Side-chain edits to a minibinder against a Caldisphaera PAD1/JAB1 protein

A phenylalanine on a target loop, with charged residues on either side of it in the sequence, offers a binder an aromatic ring to lean on. The target is a putative metal-dependent protease of the PAD1/JAB1 superfamily from Caldisphaera, and the 64-residue minibinder meets it mainly through its first and third helices. All structures here are computed, so every effect on binding is a prediction rather than a measurement.

Target sequence: MKIVLGNLSIFLNLLLKFEEESAGLLIGSTKDDIIYPIIAMPVENVLKSRVEFLANPYDMVVGHMVAENYKLSVVSLYHTHPYGMPIPSNKDINGMKMWPIPWIIISRKGIRAWILKEDDKPIELELS

Starting binder: SKQSTYGDLMPRLFEKVEAEVGGMSFEEKVEAIKELVREVMSESGVDSEKRYEILVLSMIVAFR

A model of the two together, with the target as the first chain:
Amino acid sequence: MKIVLGNLSIFLNLLLKFEEESAGLLIGSTKDDIIYPIIAMPVENVLKSRVEFLANPYDMVVGHMVAENYKLSVVSLYHTHPYGMPIPSNKDINGMKMWPIPWIIISRKGIRAWILKEDDKPIELELS
Amino acid sequence: SKQSTYGDLMPRLFEKVEAEVGGMSFEEKVEAIKELVREVMSESGVDSEKRYEILVLSMIVAFR
């Protein structure tokens, strides 16, 4: 499984201009185990925290409705670590359990993609 | 009190931008998107420059 960001990498990198964590979902398609996101939809963090993220369930429902309207799917989540590493924190792992699809983490040190495996261990996905 | 979220804004934005930007040049699309995002945010009582910038970029990516 790998993710092809294309022009979305520009959008995701621009989010680093904000000191606060930014988060959302990516909408796209999957073909032959390759994920092709094409739409980014921002979501609110219900915890209003700089260190812990839980996606607003209403925004997630709306994200799925938008995807369906375009005959696409919600294929991943993203969020920024403006001053950290592009690696899941222990708190990020808790969110990944709730939404067990690929997660993309953006920092000034890079953009990396992750998915949880058994025993809640994050495994890095190929990203281009 | 409940504040408008991205979920309150995004369906209306997708509808409005899709309806308006067909046949426009890229530069025309960017200007139309900026105006539509301001309009939808104002209608929803949302006043945040961070949300404005993020929504504009999201729409540019979606309709590029």

Each step makes one edit to the binder and is compared with the parent sequence, meaning the best design so far.

1. Would L57F tighten or loosen the predicted grip on the target? Loosen it, by a lot. In the binder's third helix, L57 rests against target F11 and L14, but with phenylalanine there the binder cannot be placed reliably. The patch is hydrophobic, yet a rigid ring may fit it less well than leucine does.

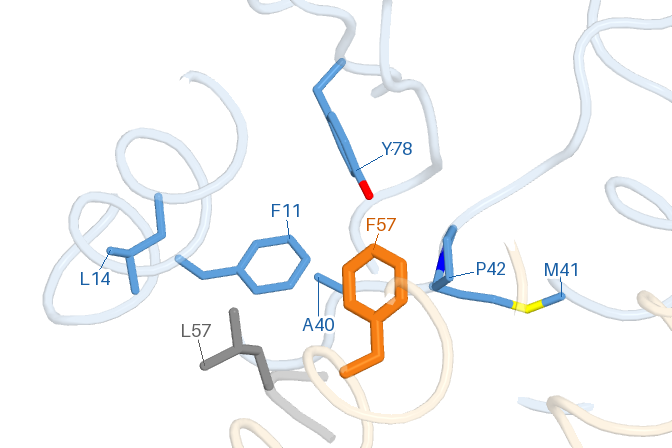
L57F laid onto the parent's pose near target F11 and L14, with the old side chain gray, the new one orange and target residues blue. In every panel, a dashed line is a polar contact in that particular model; the text counts only contacts that most of the models share.

2. Is E53I a neutral change as far as binding goes? No, it is predicted to be very detrimental. Binder E53, in the third helix, forms a salt bridge with target K17 and leans on the loop phenylalanine, F18. The variant has no dependable bound model, perhaps because isoleucine cannot pair with the lysine's charge.

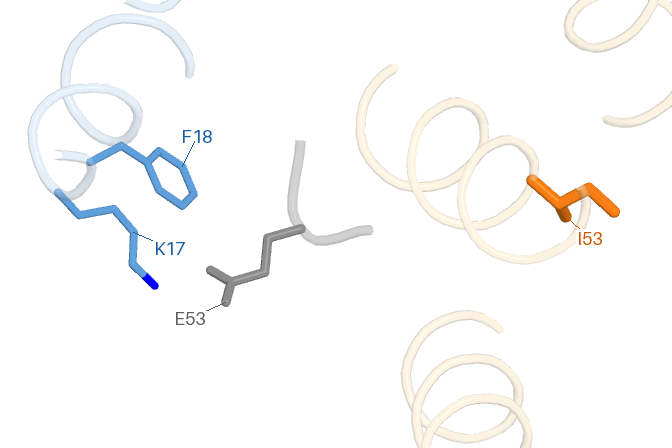
E53I overlaid on the parent's pose beside target K17 and F18.

3. How does modeled binding shift, if at all, with V61I? It shifts sharply downward. Near the end of the third helix, binder V61 sits against target L8 and F11. Isoleucine adds only one carbon, yet the binder's placement becomes uncertain, which suggests there is little spare room.

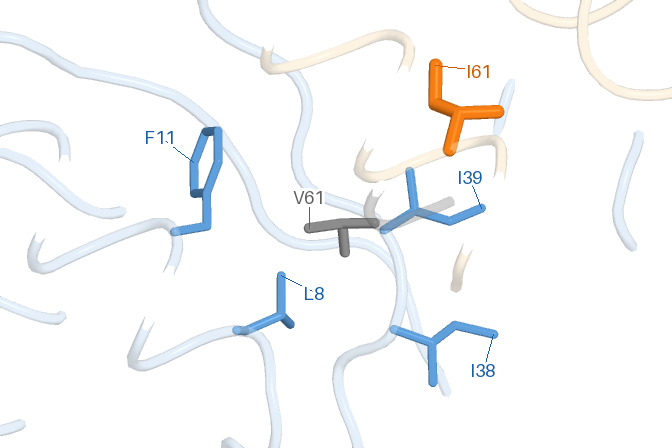
V61I on the parent's pose among target L8, F11, I38 and I39.

4. Would F14L tighten or loosen the modeled grip? Tighten it. In the first helix, binder F14 touches target I39, V66 and Y70, while leucine keeps only V66. Elsewhere, binder I54 gains target F11, and binder V61 trades F11 for target N7. The smaller side chain may let the helices settle more favorably. F14L joins the parent sequence.

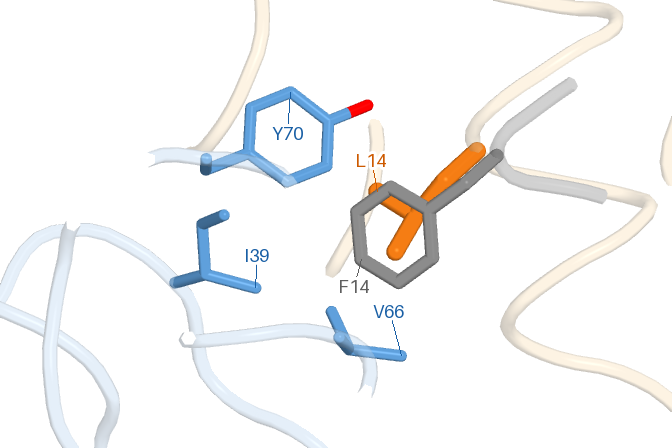
F14L with target I39, V66 and Y70.

5. Is E53I neutral for binding on this updated parent sequence? No, it is again predicted to do great harm. Binder E53 still pairs with target K17 and touches F18, and isoleucine again leaves the complex poorly defined. The apparent need for that charge pair survives the edit in the first helix.

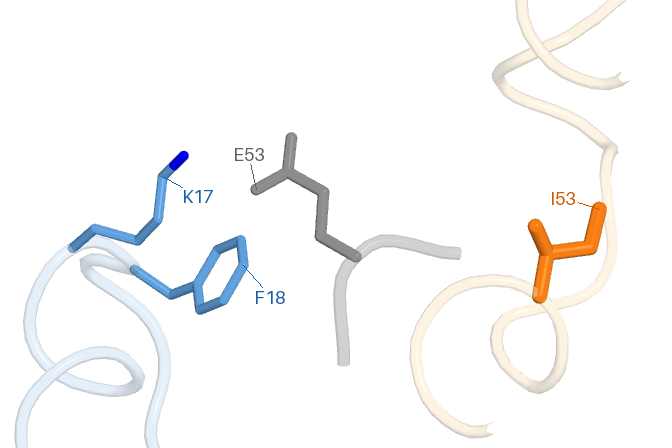
E53I superimposed on the parent's pose, with target K17 and F18.

6. Can you tell me how predicted binding shifts with S58W? It falls steeply. Binder S58, in the third helix, hydrogen-bonds to the backbone of target A40, whereas the variant has no trustworthy docked position. Tryptophan removes the hydroxyl and is probably too bulky to sit so near the target's main chain.

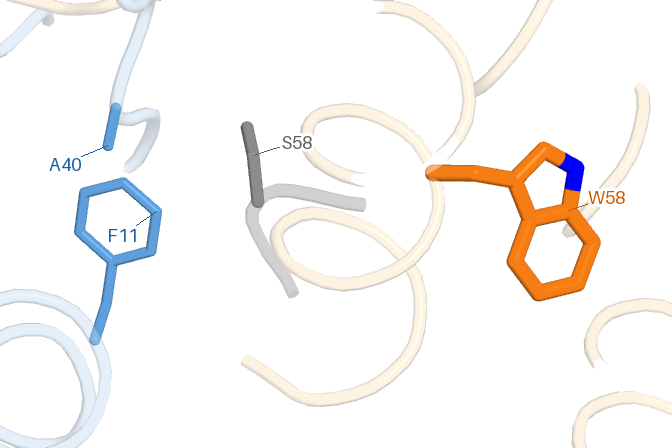
S58W laid onto the parent's pose near target F11 and A40.

7. Would E35S tighten or loosen the predicted hold? Neither, likely. This position lies in the binder's second helix, where neither glutamate nor serine makes lasting contact with the target, which probably explains the similar result. The parent sequence keeps E35.

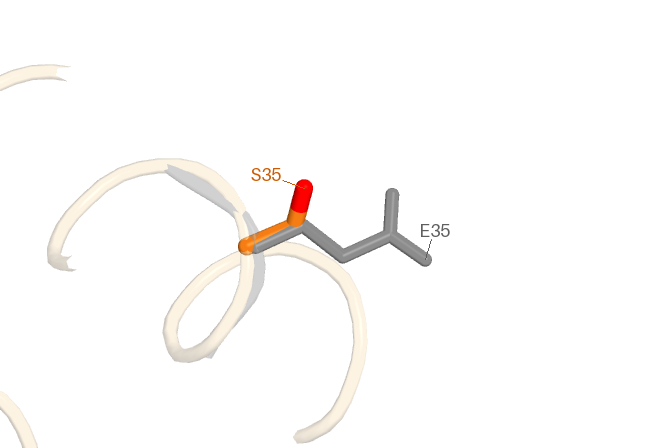
E35S, with no target residue close enough to be drawn.

8. Is G7K a neutral change for modeled binding? No, it is strongly detrimental. In the first helix, the backbone of binder G7 hydrogen-bonds to target D59, while lysine lies against target Y58 instead. Binder T5 also loses target E44 and D59, although binder L55 gains target P42. Adding a side chain seems to disturb the close polar fit around D59.

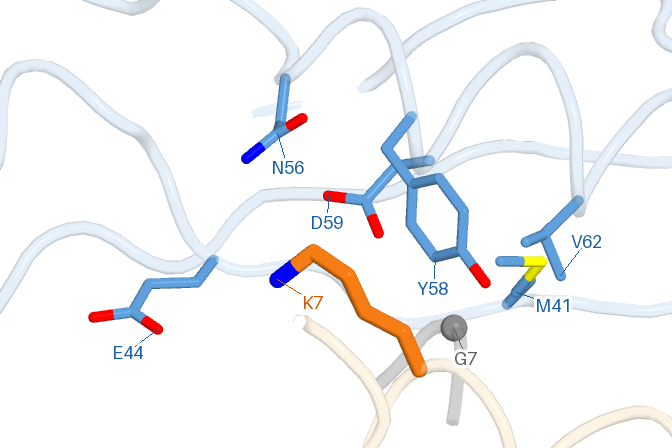
G7K with target E44, N56, Y58 and D59.

9. How does predicted binding shift, if at all, with P11M? It shifts far downward. Proline and methionine both touch target V62 from the first helix, but binder T5 stops packing against target E44, and binder V61 loses target N7. Losses so far apart suggest that the compact, rigid proline helps set the binder's overall seating.

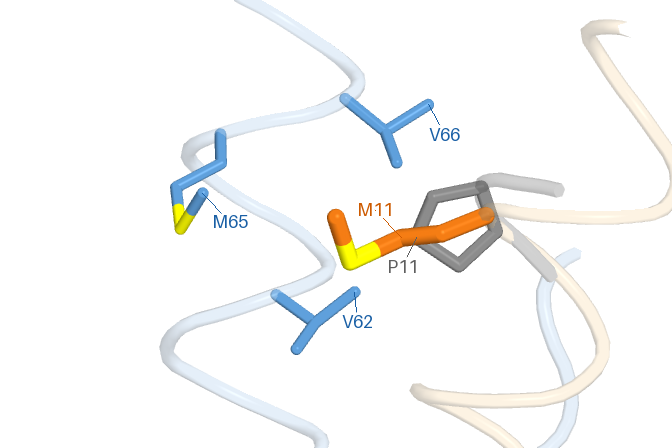
P11M with target V62, M65 and V66.

10. Would A62K tighten or loosen the computed grip? Tighten it. Late in the third helix, binder A62 only grazes target I38 and I39, whereas lysine lies against I39 and Y70. No salt bridge appears, so the gain plausibly comes from lysine's long hydrocarbon stem covering surface that alanine cannot reach. A62K joins F14L in the parent sequence.

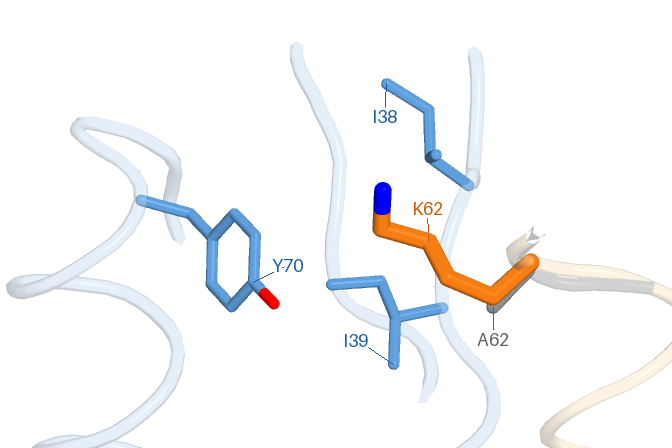
A62K with target I38, I39 and Y70.

11. Is V61L neutral as far as binding goes? No, a large loss is predicted. Binder V61 now nestles against target N7 and L8, and leucine yields no convincing bound arrangement. Since leucine and isoleucine branch differently but both fare badly, their extra size is the likelier problem.

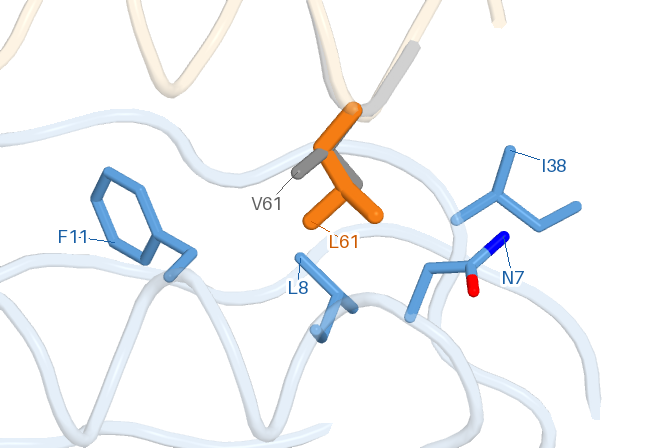
V61L on the parent's pose among target N7, L8, F11 and I38.

12. Could you tell me how modeled binding shifts with K50V? It drops a long way. From the third helix, binder K50 lies along target F18, forms a salt bridge with E20, and hydrogen-bonds to S22 and the backbone of E21. With valine, the binder has no reliable placement, presumably because a short, uncharged side chain cannot engage this target loop in the same way.

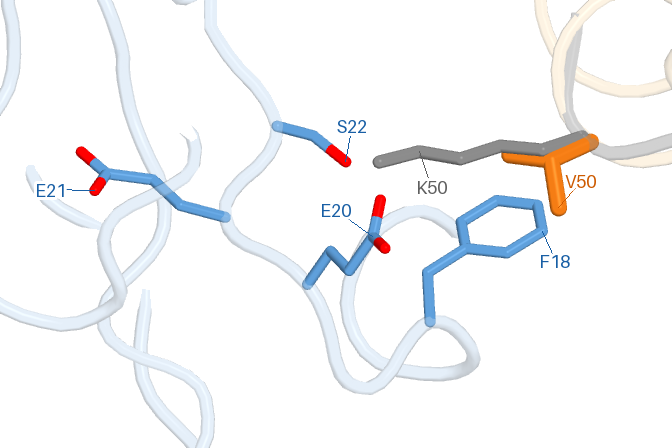
K50V overlaid on the parent's pose beside target F18, E20, E21 and S22.

13. Would V61G tighten or loosen the predicted grip? Loosen it greatly. Glycine gives up valine's packing against target N7 and L8 and makes no stable contact of its own. Binder K50 loses target S22 and binder I54 loses target F11, though binder K62 picks up target I38. Too little side chain here appears to be harmful, just as too much is.

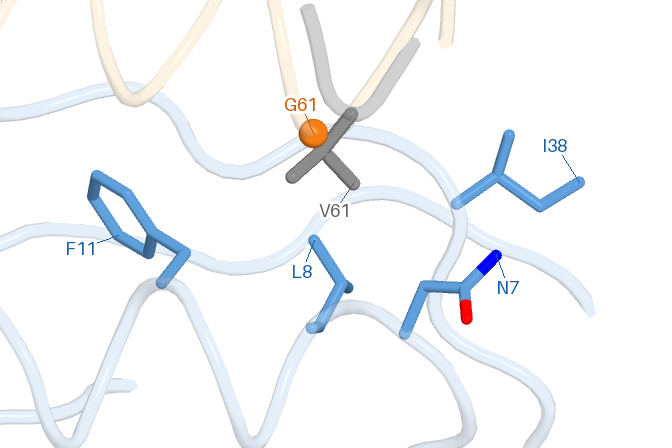
V61G with target N7, L8, F11 and I38.

14. Is R51L a neutral edit for computed binding? No, it is highly detrimental. Binder R51, in the third helix, forms a salt bridge with target E44, and the leucine variant cannot be positioned with confidence. Removing the glutamate's positive partner is the probable cost.

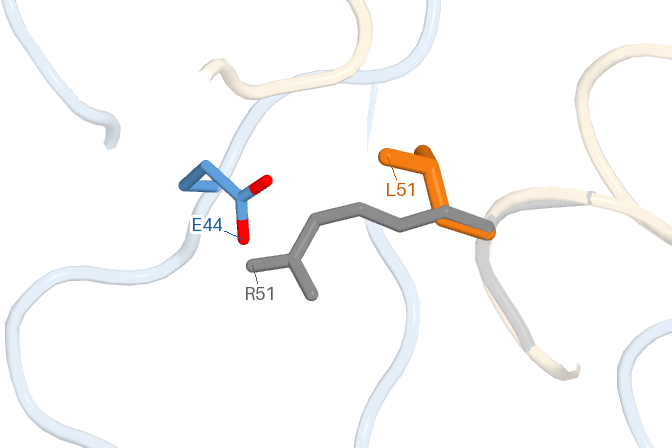
R51L laid onto the parent's pose next to target E44.

15. How does predicted binding shift with V61I, now that the parent sequence carries F14L+A62K? It shifts sharply downward again. Valine's partners are now target N7 and L8, yet isoleucine still leaves the bound arrangement unresolved. The changed surroundings apparently offer no more room than before.

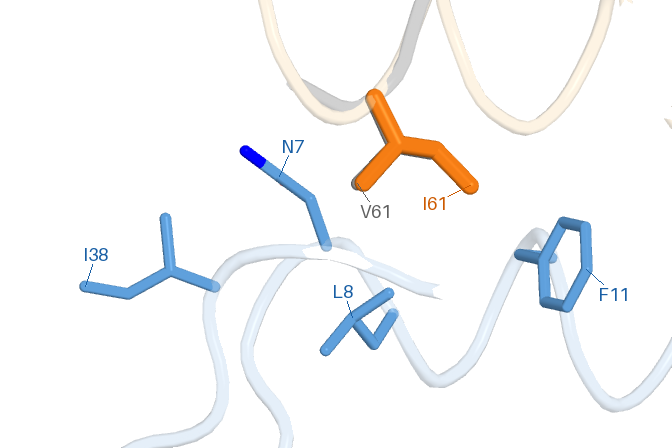
V61I superimposed on the parent's pose, with target N7, L8, F11 and I38.

16. Would T5E tighten or loosen the modeled hold? Loosen it severely. In the loop before the first helix, binder T5 touches target E44 and hydrogen-bonds to D59. Glutamate loses these contacts and puts a negative charge near E44, which probably repels it. A new hydrogen bond from binder S4 to target D59 and contact between binder K62 and target I38 do not make up the difference.

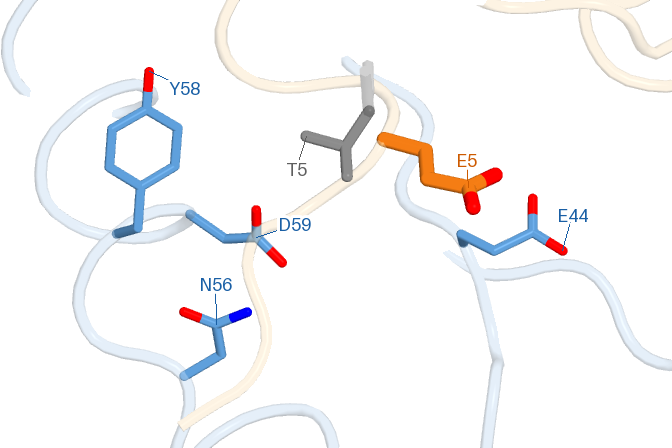
T5E with target E44, N56, Y58 and D59.

The best design overall carries F14L+A62K. It is predicted to bind far better than the starting binder, and its interface is modeled with confidence.

Final binder: SKQSTYGDLMPRLLEKVEAEVGGMSFEEKVEAIKELVREVMSESGVDSEKRYEILVLSMIVKFR

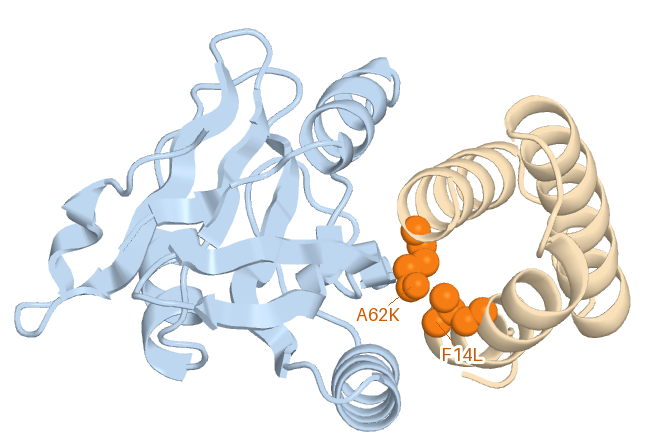
The whole final complex, with the target pale blue, the binder pale orange and the side chains from F14L+A62K as orange spheres.

What does this target want from a binder? Along the third helix, the predictions favor closely fitted aliphatic side chains: I54 against target F11, L15, F18 and P42, L57 against target F11 and L14, and V61 against target N7 and L8. They also favor matching charges beside this patch, with binder K50, R51 and E53 facing target E20, E44 and K17 respectively. A small hydrogen-bonding residue suits binder position 58, and the reach of a lysine suits position 62.

In and just before the first helix, the predictions favor threonine at 5 and glycine at 7 beside target D59, proline at 11 against target V62, and leucine over phenylalanine at 14 against target V66. They argue against a negative charge at binder position 5, long side chains at 7 or 11, aromatic bulk at 57 or 58, enlarging or removing the valine side chain at 61, and trading any of the salt bridges for a hydrophobic residue.